The target is a PIN domain nuclease from Bacteroidota, possibly one domain of a larger protein, and the binder is a nanobody. Both chains are numbered sequentially, without an antibody numbering scheme.

Target sequence: MEIICLDTSVLVEYYRSKDKSKSFWFALSMKYQFNIPAVVKYEILRGDKKKDKFWINIFEYISILPFDTECAEIASEIYQLLKGKNQLVGSDDIMIAATAKKNKLKIATVNSEHFYRIEGIKIISPKDLNL

Starting nanobody sequence: QVQLQESGGGLVQAGGSLRLSCAASGHSVSYLGVGWFRQAPGKEREFVGAISRREGRTSYADSVKDRFTISRDNAKNTVYLEMNNLKPEDTAVYYCAATFPLFEPVPAEELYGYWGQGTQVTVSS

Computed backbone of the complex, before any changes:
């Protein structure tokens, strides 16, 4: 199965879903395997004040993609291009995109507007799965 | 909505065997990670074993390894826990549980989103 990159919104949507069989992450799991950028783990854990055991355990079972030197170079290129177009997005989104781009992976997200303007990456949204 | 129903519990003599069933509805069992957990009186719920979605990889707690086997029957939409050489220490309420996106057998109960009601297994000496 194809490996894709999850952004924070996919994991949070799953976590908050009352019926997890209707979540975007569940639908993705019919077609894909997953990696998570380290920045996504950072975003989730910084917001996890109660240290929910769900978050502690989930990262044991999904491969984490490091943010390395090449990711930093790619992130800088993305930043310069978006700044030049007056289309900057959050720094975390740029680093997530750089990680996916380095690894040649699609990004699954419920917030496609965060990544839509970044050239050279492919997005999977709930609409792409008819959700 | 995924629903799980355990069956097959009962009273058995030490050294005996039982097979528990976990019937799934609302979704195909081949796309679920299914875990078995048990809770003895006065103890915390503990992991017994799990089967991963699709590929059917299994993992077991050390206390039951080589005595318990998990299998899946997609035609019946059911996961089985075959328990052999039962000991009084195996006496517990047994639960099956399901998780969705992960491709490995998962021992952490916090990752399971759906739980059955449980079935009692009693092993007498």
């Amino acid at each position: 199965m194809e490996i894709i990159c999850l952004d924070t919104s996919v994991l949070v949507e799953y976590y908050r879903s009352k019926d997890k069989s209707k979540s975007f992450w569940f639908a993705l799991s019919m077609k894909y395997q997953f990696n998570i950028p380290a920045v996504v783990k950072y975003e989730i854990l910084r917001g996890d004040k109660k240290k929910d055991k769900f978050w502690i355990n989930i990262f044991e079972y999904i491969s984490i993609l490091p943010f390395d030197t090449e990711c930093a170079e790619i992130a800088s290129e993305i930043y310069q291009l978006l700044k030049g177009k007056n289309q900057l997005v959050g720094s975390d989104d740029i680093m997530i995109a750089a990680t996916a781009k380095k690894n040649k992976l699609k990004i699954a997200t419920v917030n496609s507007e965060h990544f839509y303007r970044i050239e050279g990456i492919k997005i999977i949204s709930p609409k792409d799965l008819n959700l | 909505q995924v629903q799980l129903q355990e069956s097959g519990g009962g009273l058995v003599q030490a050294g005996g065997s039982l097979r528990l069933s976990c019937a799934a509805s609302g979704h195909s069992v081949s796309y679920l990670g299914v875990g078995w957990f048990r809770q003895a009186p006065g103890k915390e719920r503990e992991f017994v074993g799990a089967i991963s979605r699709r590929e059917g990889r299994t993992s077991y707690a050390d206390s039951v390894k080589d005595r318990f086997t998990i299998s899946r029957d997609n035609a019946k939409n059911t996961v089985y826990l075959e328990m052999n050489n039962l000991k009084p220490e195996d006496t517990a309420v047994y639960y099956c549980a399901a998780t969705f996106p992960l491709f490995e057998p998962v021992p952490a109960e916090e990752l399971y989103g759906y739980w059955g009601q449980g079935t009692q297994v009693t092993v007498s000496s």

The site is largely helical. One stretch of the target presents Y14, W25, F26, S29 and M30, with K20 and S21 nearby, and another presents K53, F54, N57, I58 and Y61. The nanobody meets this aromatic-rich surface mainly through CDR3. All structures and outcomes described here are computed, and none has been measured.

## Trial 1: positions 100 and 110

Changing F to T at position 100 and E to K at position 110 greatly reduces predicted binding relative to the starting design, the initial baseline. In CDR3, F100 lies against target Y14, K20, S21 and F26, while E110 touches target K53 and hydrogen-bonds to N57. The variant cannot be placed reliably. Losing the ring or putting a positive charge beside K53 could each be responsible.

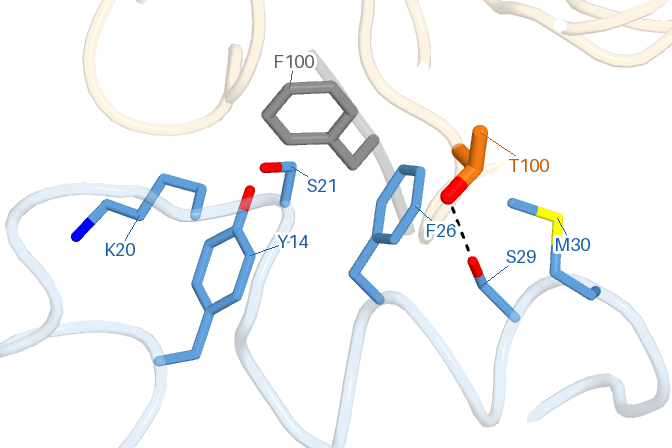
F to T at position 100 near target Y14, K20, S21 and F26, with the old side chain gray, the new one orange and target residues blue. Dashes in these pictures mark polar contacts in a single prediction; the description keeps to bonds found in a majority of the models.

## Trial 2: positions 53 and 110

With R to K at position 53 and E to P at position 110, computed binding goes down sharply. The binder's R53, in CDR2, hydrogen-bonds to target S29 and its backbone, which lysine may do less well. Proline cannot reproduce the side-chain hydrogen bonding of E110. No dependable complex emerges, and the two effects cannot be separated.

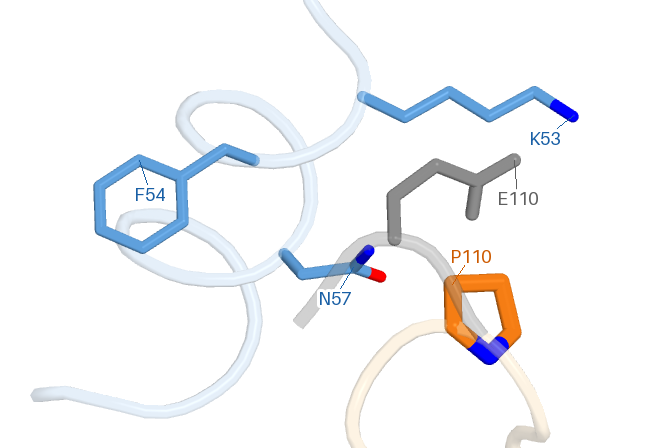
E to P at position 110, with target K53, F54 and N57.

## Trial 3: positions 31 and 105

Mutating Y to S at position 31 and P to L at position 105 reduces predicted binding. In CDR1, serine keeps the contact with target M30, while leucine in CDR3 loses proline's faint touch on target Y61. Binder L32, L102 and F103 gain contacts with target F26, F34 and W25, respectively, but R53 loosens its hold on S29 and L102 leaves I58. The rearrangement appears to cost more than it brings.

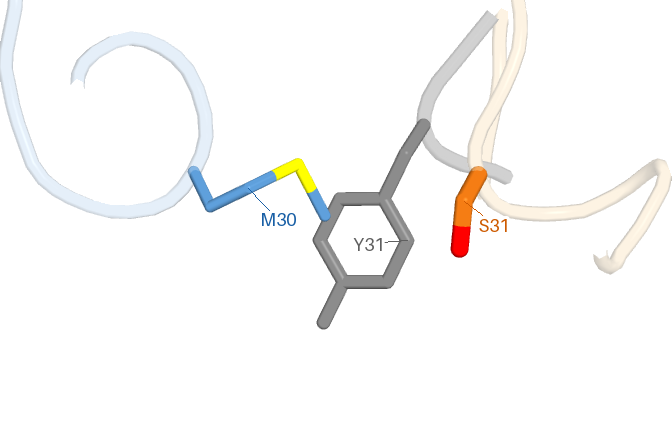
Y to S at position 31, with target M30.

## Trial 4: positions 53 and 101

Computed binding goes down with R to W at position 53 and P to I at position 101. Tryptophan still touches target S29 but loses arginine's hydrogen bonds, while isoleucine keeps proline's contacts with target Y14 and W25. Binder L102 also leaves I58, and binder Y114 loses its hydrogen bond to D19. The missing polar contacts are a plausible cause.

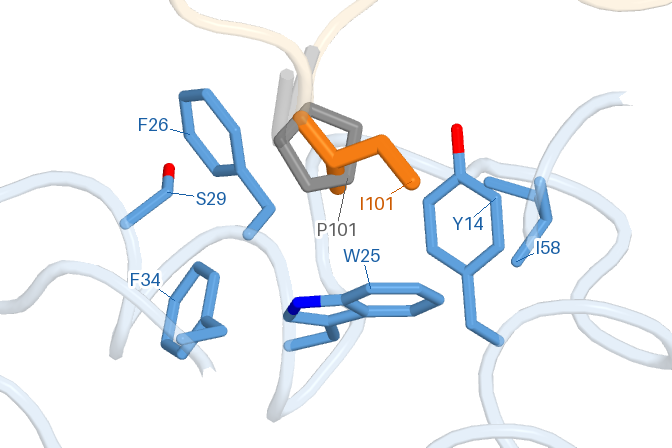
P to I at position 101, with target Y14, W25 and F26.

## Trial 5: positions 53 and 100

Pairing R to W at position 53 with F to E at position 100 greatly reduces predicted binding, and the binder's placement becomes uncertain. The tryptophan still allows a modelled complex in trial 4, so suspicion falls on glutamate, which brings a charge to where a ring meets target Y14 and F26.

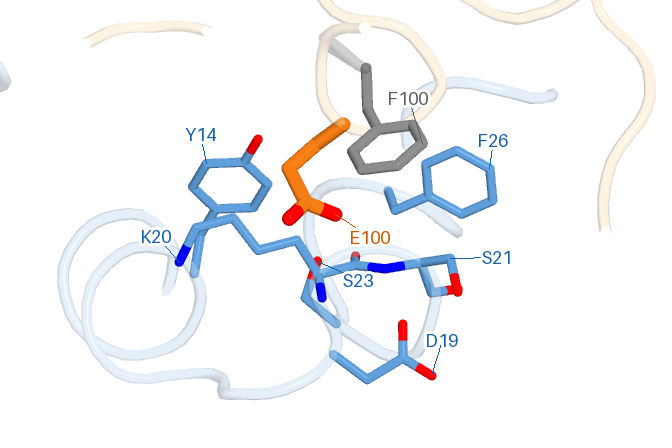
F to E at position 100, laid onto the earlier design's pose, with target Y14, K20, S21 and F26.

## Trial 6: position 100

The single mutation F to Y at position 100 sends computed binding far down, leaving no trustworthy complex. Only a hydroxyl is added. The space among target Y14, K20, S21 and F26 probably lacks either room or a hydrogen-bonding partner for it.

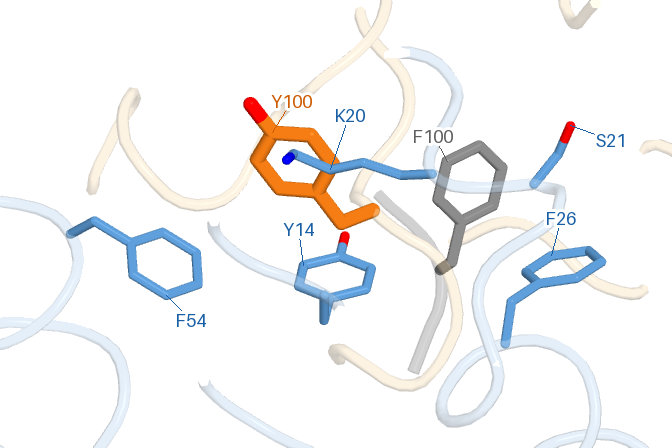
F to Y at position 100, laid onto the earlier design's pose, with target Y14, K20, S21 and F26.

## Trial 7: position 111

Predicted binding is greatly reduced by L to T at position 111. This CDR3 leucine rests among target F54, N57, I58 and Y61, whereas the variant finds no reliable position. Threonine is likely too short and polar to cover this mostly hydrophobic patch.

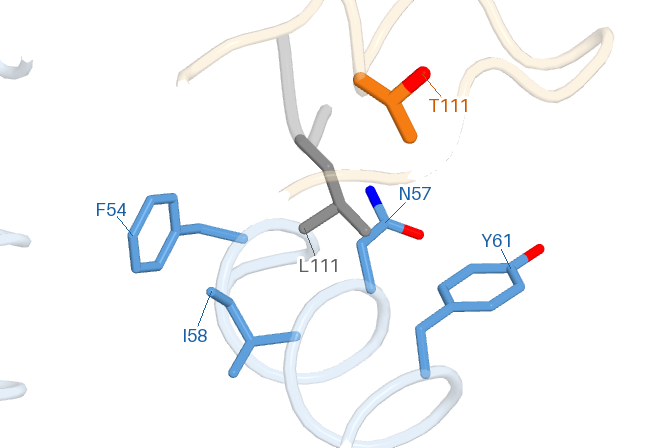
L to T at position 111, with target F54, N57, I58 and Y61.

## Trial 8: positions 31 and 102

With Y to I at position 31 and L to F at position 102, computed binding falls steeply. In the baseline, Y31 touches target M30, and L102 meets target I58, Y61 and I62. Both replacements are hydrophobic but differ in shape from the originals. Without a credible model of the complex, the cause remains open.

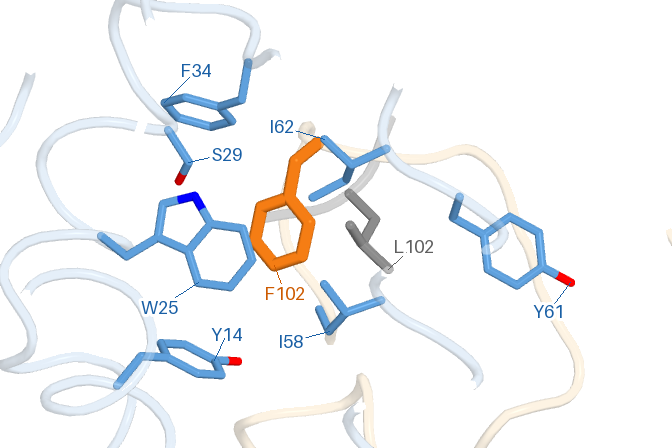
L to F at position 102, with target W25, I58, Y61 and I62.

## Trial 9: position 110

Changing E to G at position 110 is enough to reduce predicted binding greatly and leave the docking uncertain. Glycine removes the side chain that reaches target K53 and N57, and it may also loosen the loop. This suggests that losing glutamate contributes in trials 1 and 2 as well.

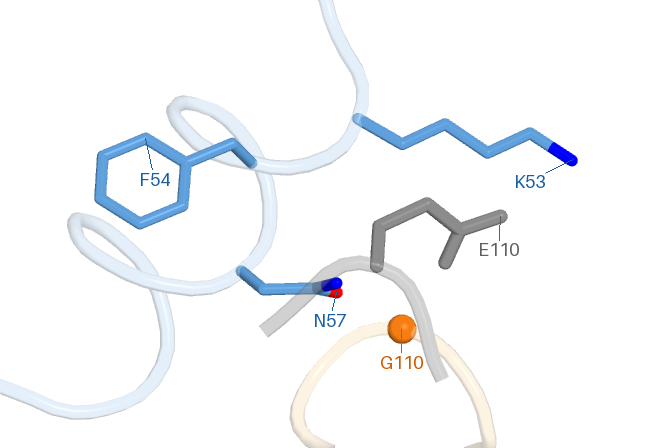
E to G at position 110, with target K53, F54 and N57.

## Trial 10: position 31

Predicted binding is essentially unchanged by Y to N at position 31, and the baseline stays. Asparagine keeps the contact with target M30, although binder F100 loses touch with Y14. An aromatic ring seems unnecessary at position 31.

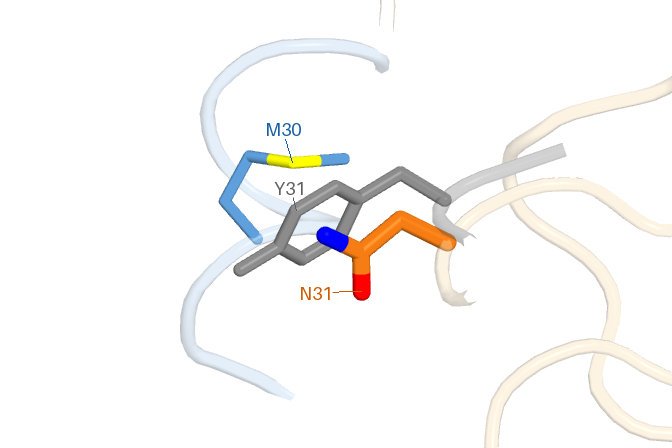
Y to N at position 31, with target M30.

## Trial 11: position 101

Mutating P to V at position 101 greatly improves predicted binding, and this variant becomes the baseline. Valine retains the contacts with target Y14 and W25 and adds F26, while binder F100 loses Y14. A compact, branched side chain may fit this aromatic cluster better, and removing proline may let the backbone adjust. The similar isoleucine of trial 4 does not gain F26 and is confounded by a second mutation.

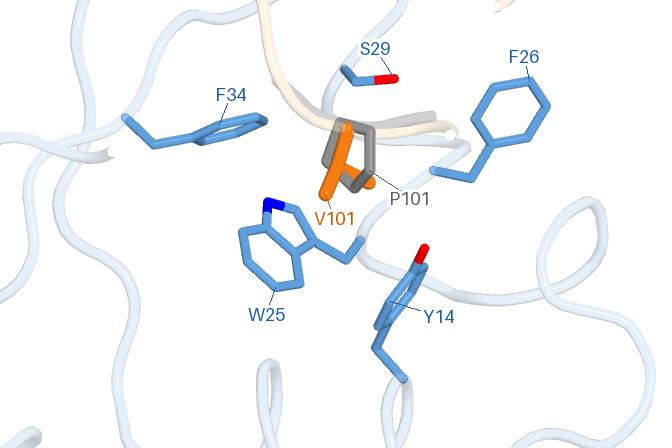
P to V at position 101, with target Y14, W25 and F26.

## Trial 12: positions 31 and 110

Computed binding drops far below the new baseline with Y to F at position 31 and E to L at position 110, and no secure placement is found. Phenylalanine keeps a ring for target M30, but leucine offers neither a negative charge for K53 nor a side-chain hydrogen bond for N57. Given trial 9, the lost glutamate is the likelier cause.

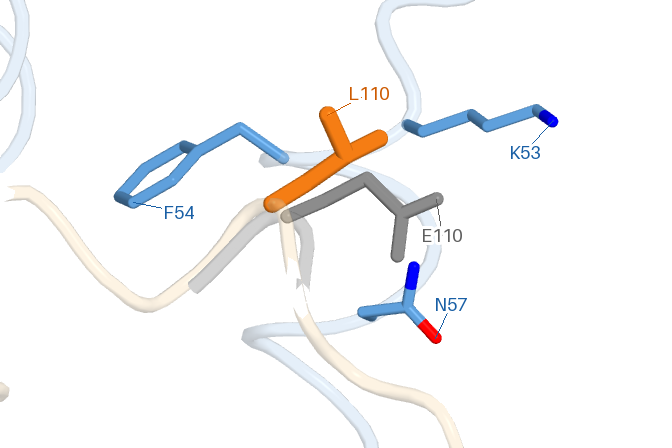
E to L at position 110, laid onto the earlier design's pose, with target K53, F54 and N57.

## Trial 13: positions 102 and 107

Together, L to F at position 102 and P to M at position 107 improve predicted binding, and both are carried forward. Phenylalanine keeps leucine's contacts with target I58, Y61 and I62. Where proline rests against Y61, M107 makes a backbone hydrogen bond to it, and binder F100 regains Y14. Neither mutation can be credited alone. Since F102 is accommodated here, the loss in trial 8 may stem from I31 or from the different loop sequence.

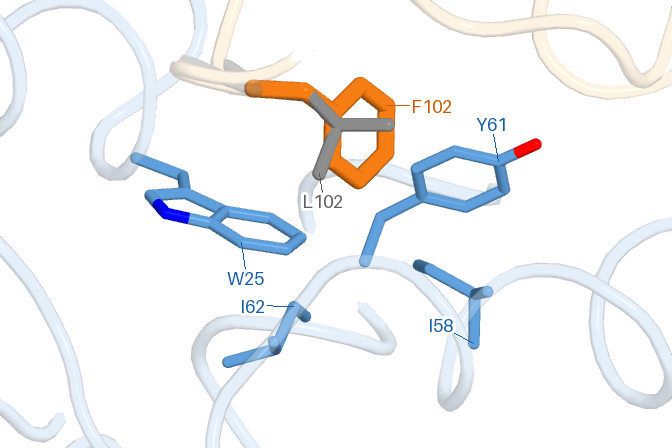
L to F at position 102, with target W25, I58, Y61 and I62.

## Trial 14: positions 105 and 112

Predicted binding is greatly reduced by P to K at position 105 with Y to F at position 112, and the complex cannot be modelled with confidence. P105 only grazes target Y61, and Y112 has no persistent partner on the target, so contacts do not explain the result. Either residue might support the shape of CDR3.

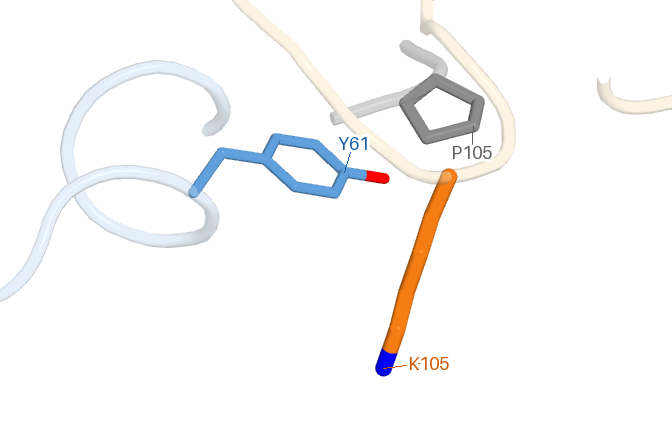
P to K at position 105, with target Y61.

## Trial 15: positions 103 and 114

Computed binding goes up with F to P at position 103 and Y to R at position 114, giving a new baseline. F103 touches target M1, Q33 and F34, and Y114 hydrogen-bonds to target D19, yet neither replacement keeps a lasting contact. Binder Q1, in the framework, now meets D19, while F102 loses I62. These contacts do not account for the gain, which might reflect a more favorable loop conformation.

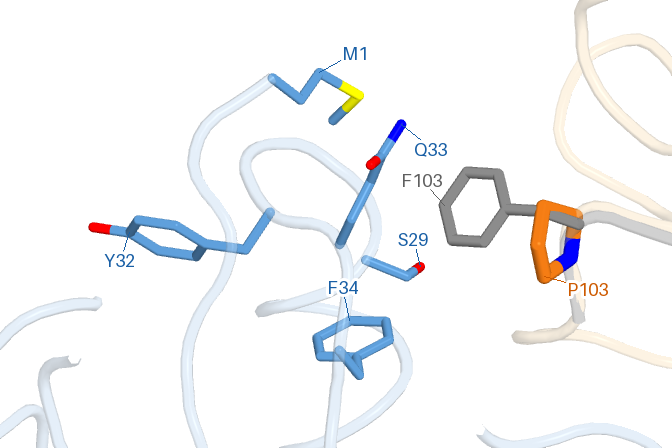
F to P at position 103, with target M1, Q33 and F34.

## Trial 16: positions 102 and 107

With F to I at position 102 and M to R at position 107, predicted binding is about the same, so neither is kept. Isoleucine holds target I58 and Y61 and recovers I62. Arginine preserves the backbone hydrogen bond to Y61, suggesting that the side chain matters little to that bond. Binder F100 gains a backbone hydrogen bond to S29 while V101 loses F26, changes that may offset each other.

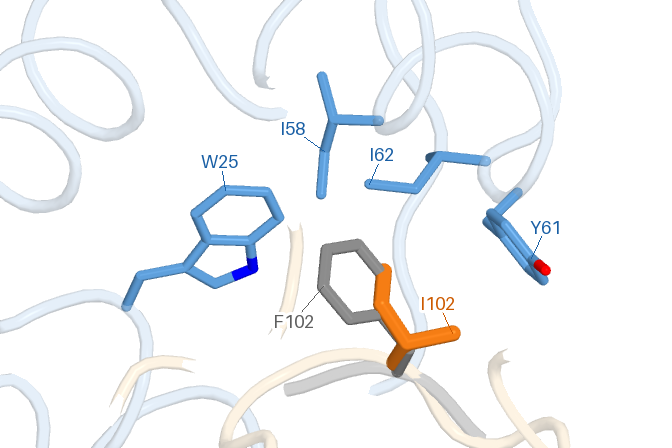
F to I at position 102, with target W25, I58, Y61 and I62.

## What the target wants from a binder

The best design is that of trial 15, which carries V101, F102, P103, M107 and R114. Its interface is modelled with confidence, and its predicted binding is greatly improved over the start.

Final nanobody sequence: QVQLQESGGGLVQAGGSLRLSCAASGHSVSYLGVGWFRQAPGKEREFVGAISRREGRTSYADSVKDRFTISRDNAKNTVYLEMNNLKPEDTAVYYCAATFVFPEPVMAEELYGRWGQGTQVTVSS

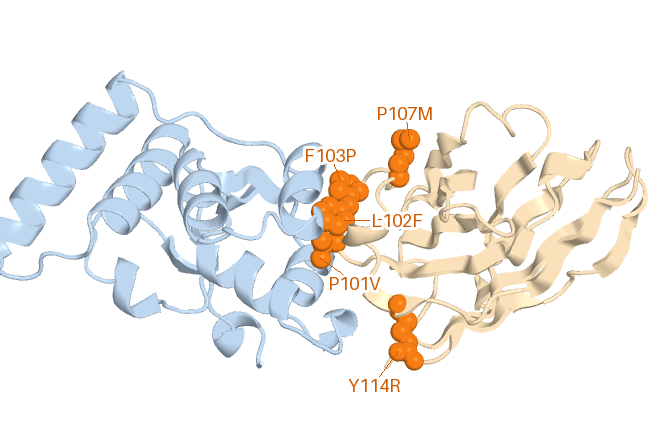
The final complex, with the target pale blue, the binder pale orange and side chains that differ from the start as orange spheres.

The predictions favor a CDR3 that covers two hydrophobic patches. Around target Y14, W25 and F26, they prefer phenylalanine at binder position 100 and valine at 101. Around target F54, I58 and Y61, they favor leucine at 111 and a sizeable hydrophobic residue at 102, with a backbone hydrogen bond from 107 to Y61. Among the polar contacts, binder E110 is best kept beside target K53 and N57, and probably binder R53 beside S29, although that arginine is never changed alone.

Position 31 accepts asparagine, and the original contacts at 103 and 114 appear dispensable. The predictions argue against polar groups at 100, even one hydroxyl, against a small polar residue at 111, and against removing the glutamate at 110. They also advise caution at 105 and 112, where a joint change is costly despite little direct contact with the target.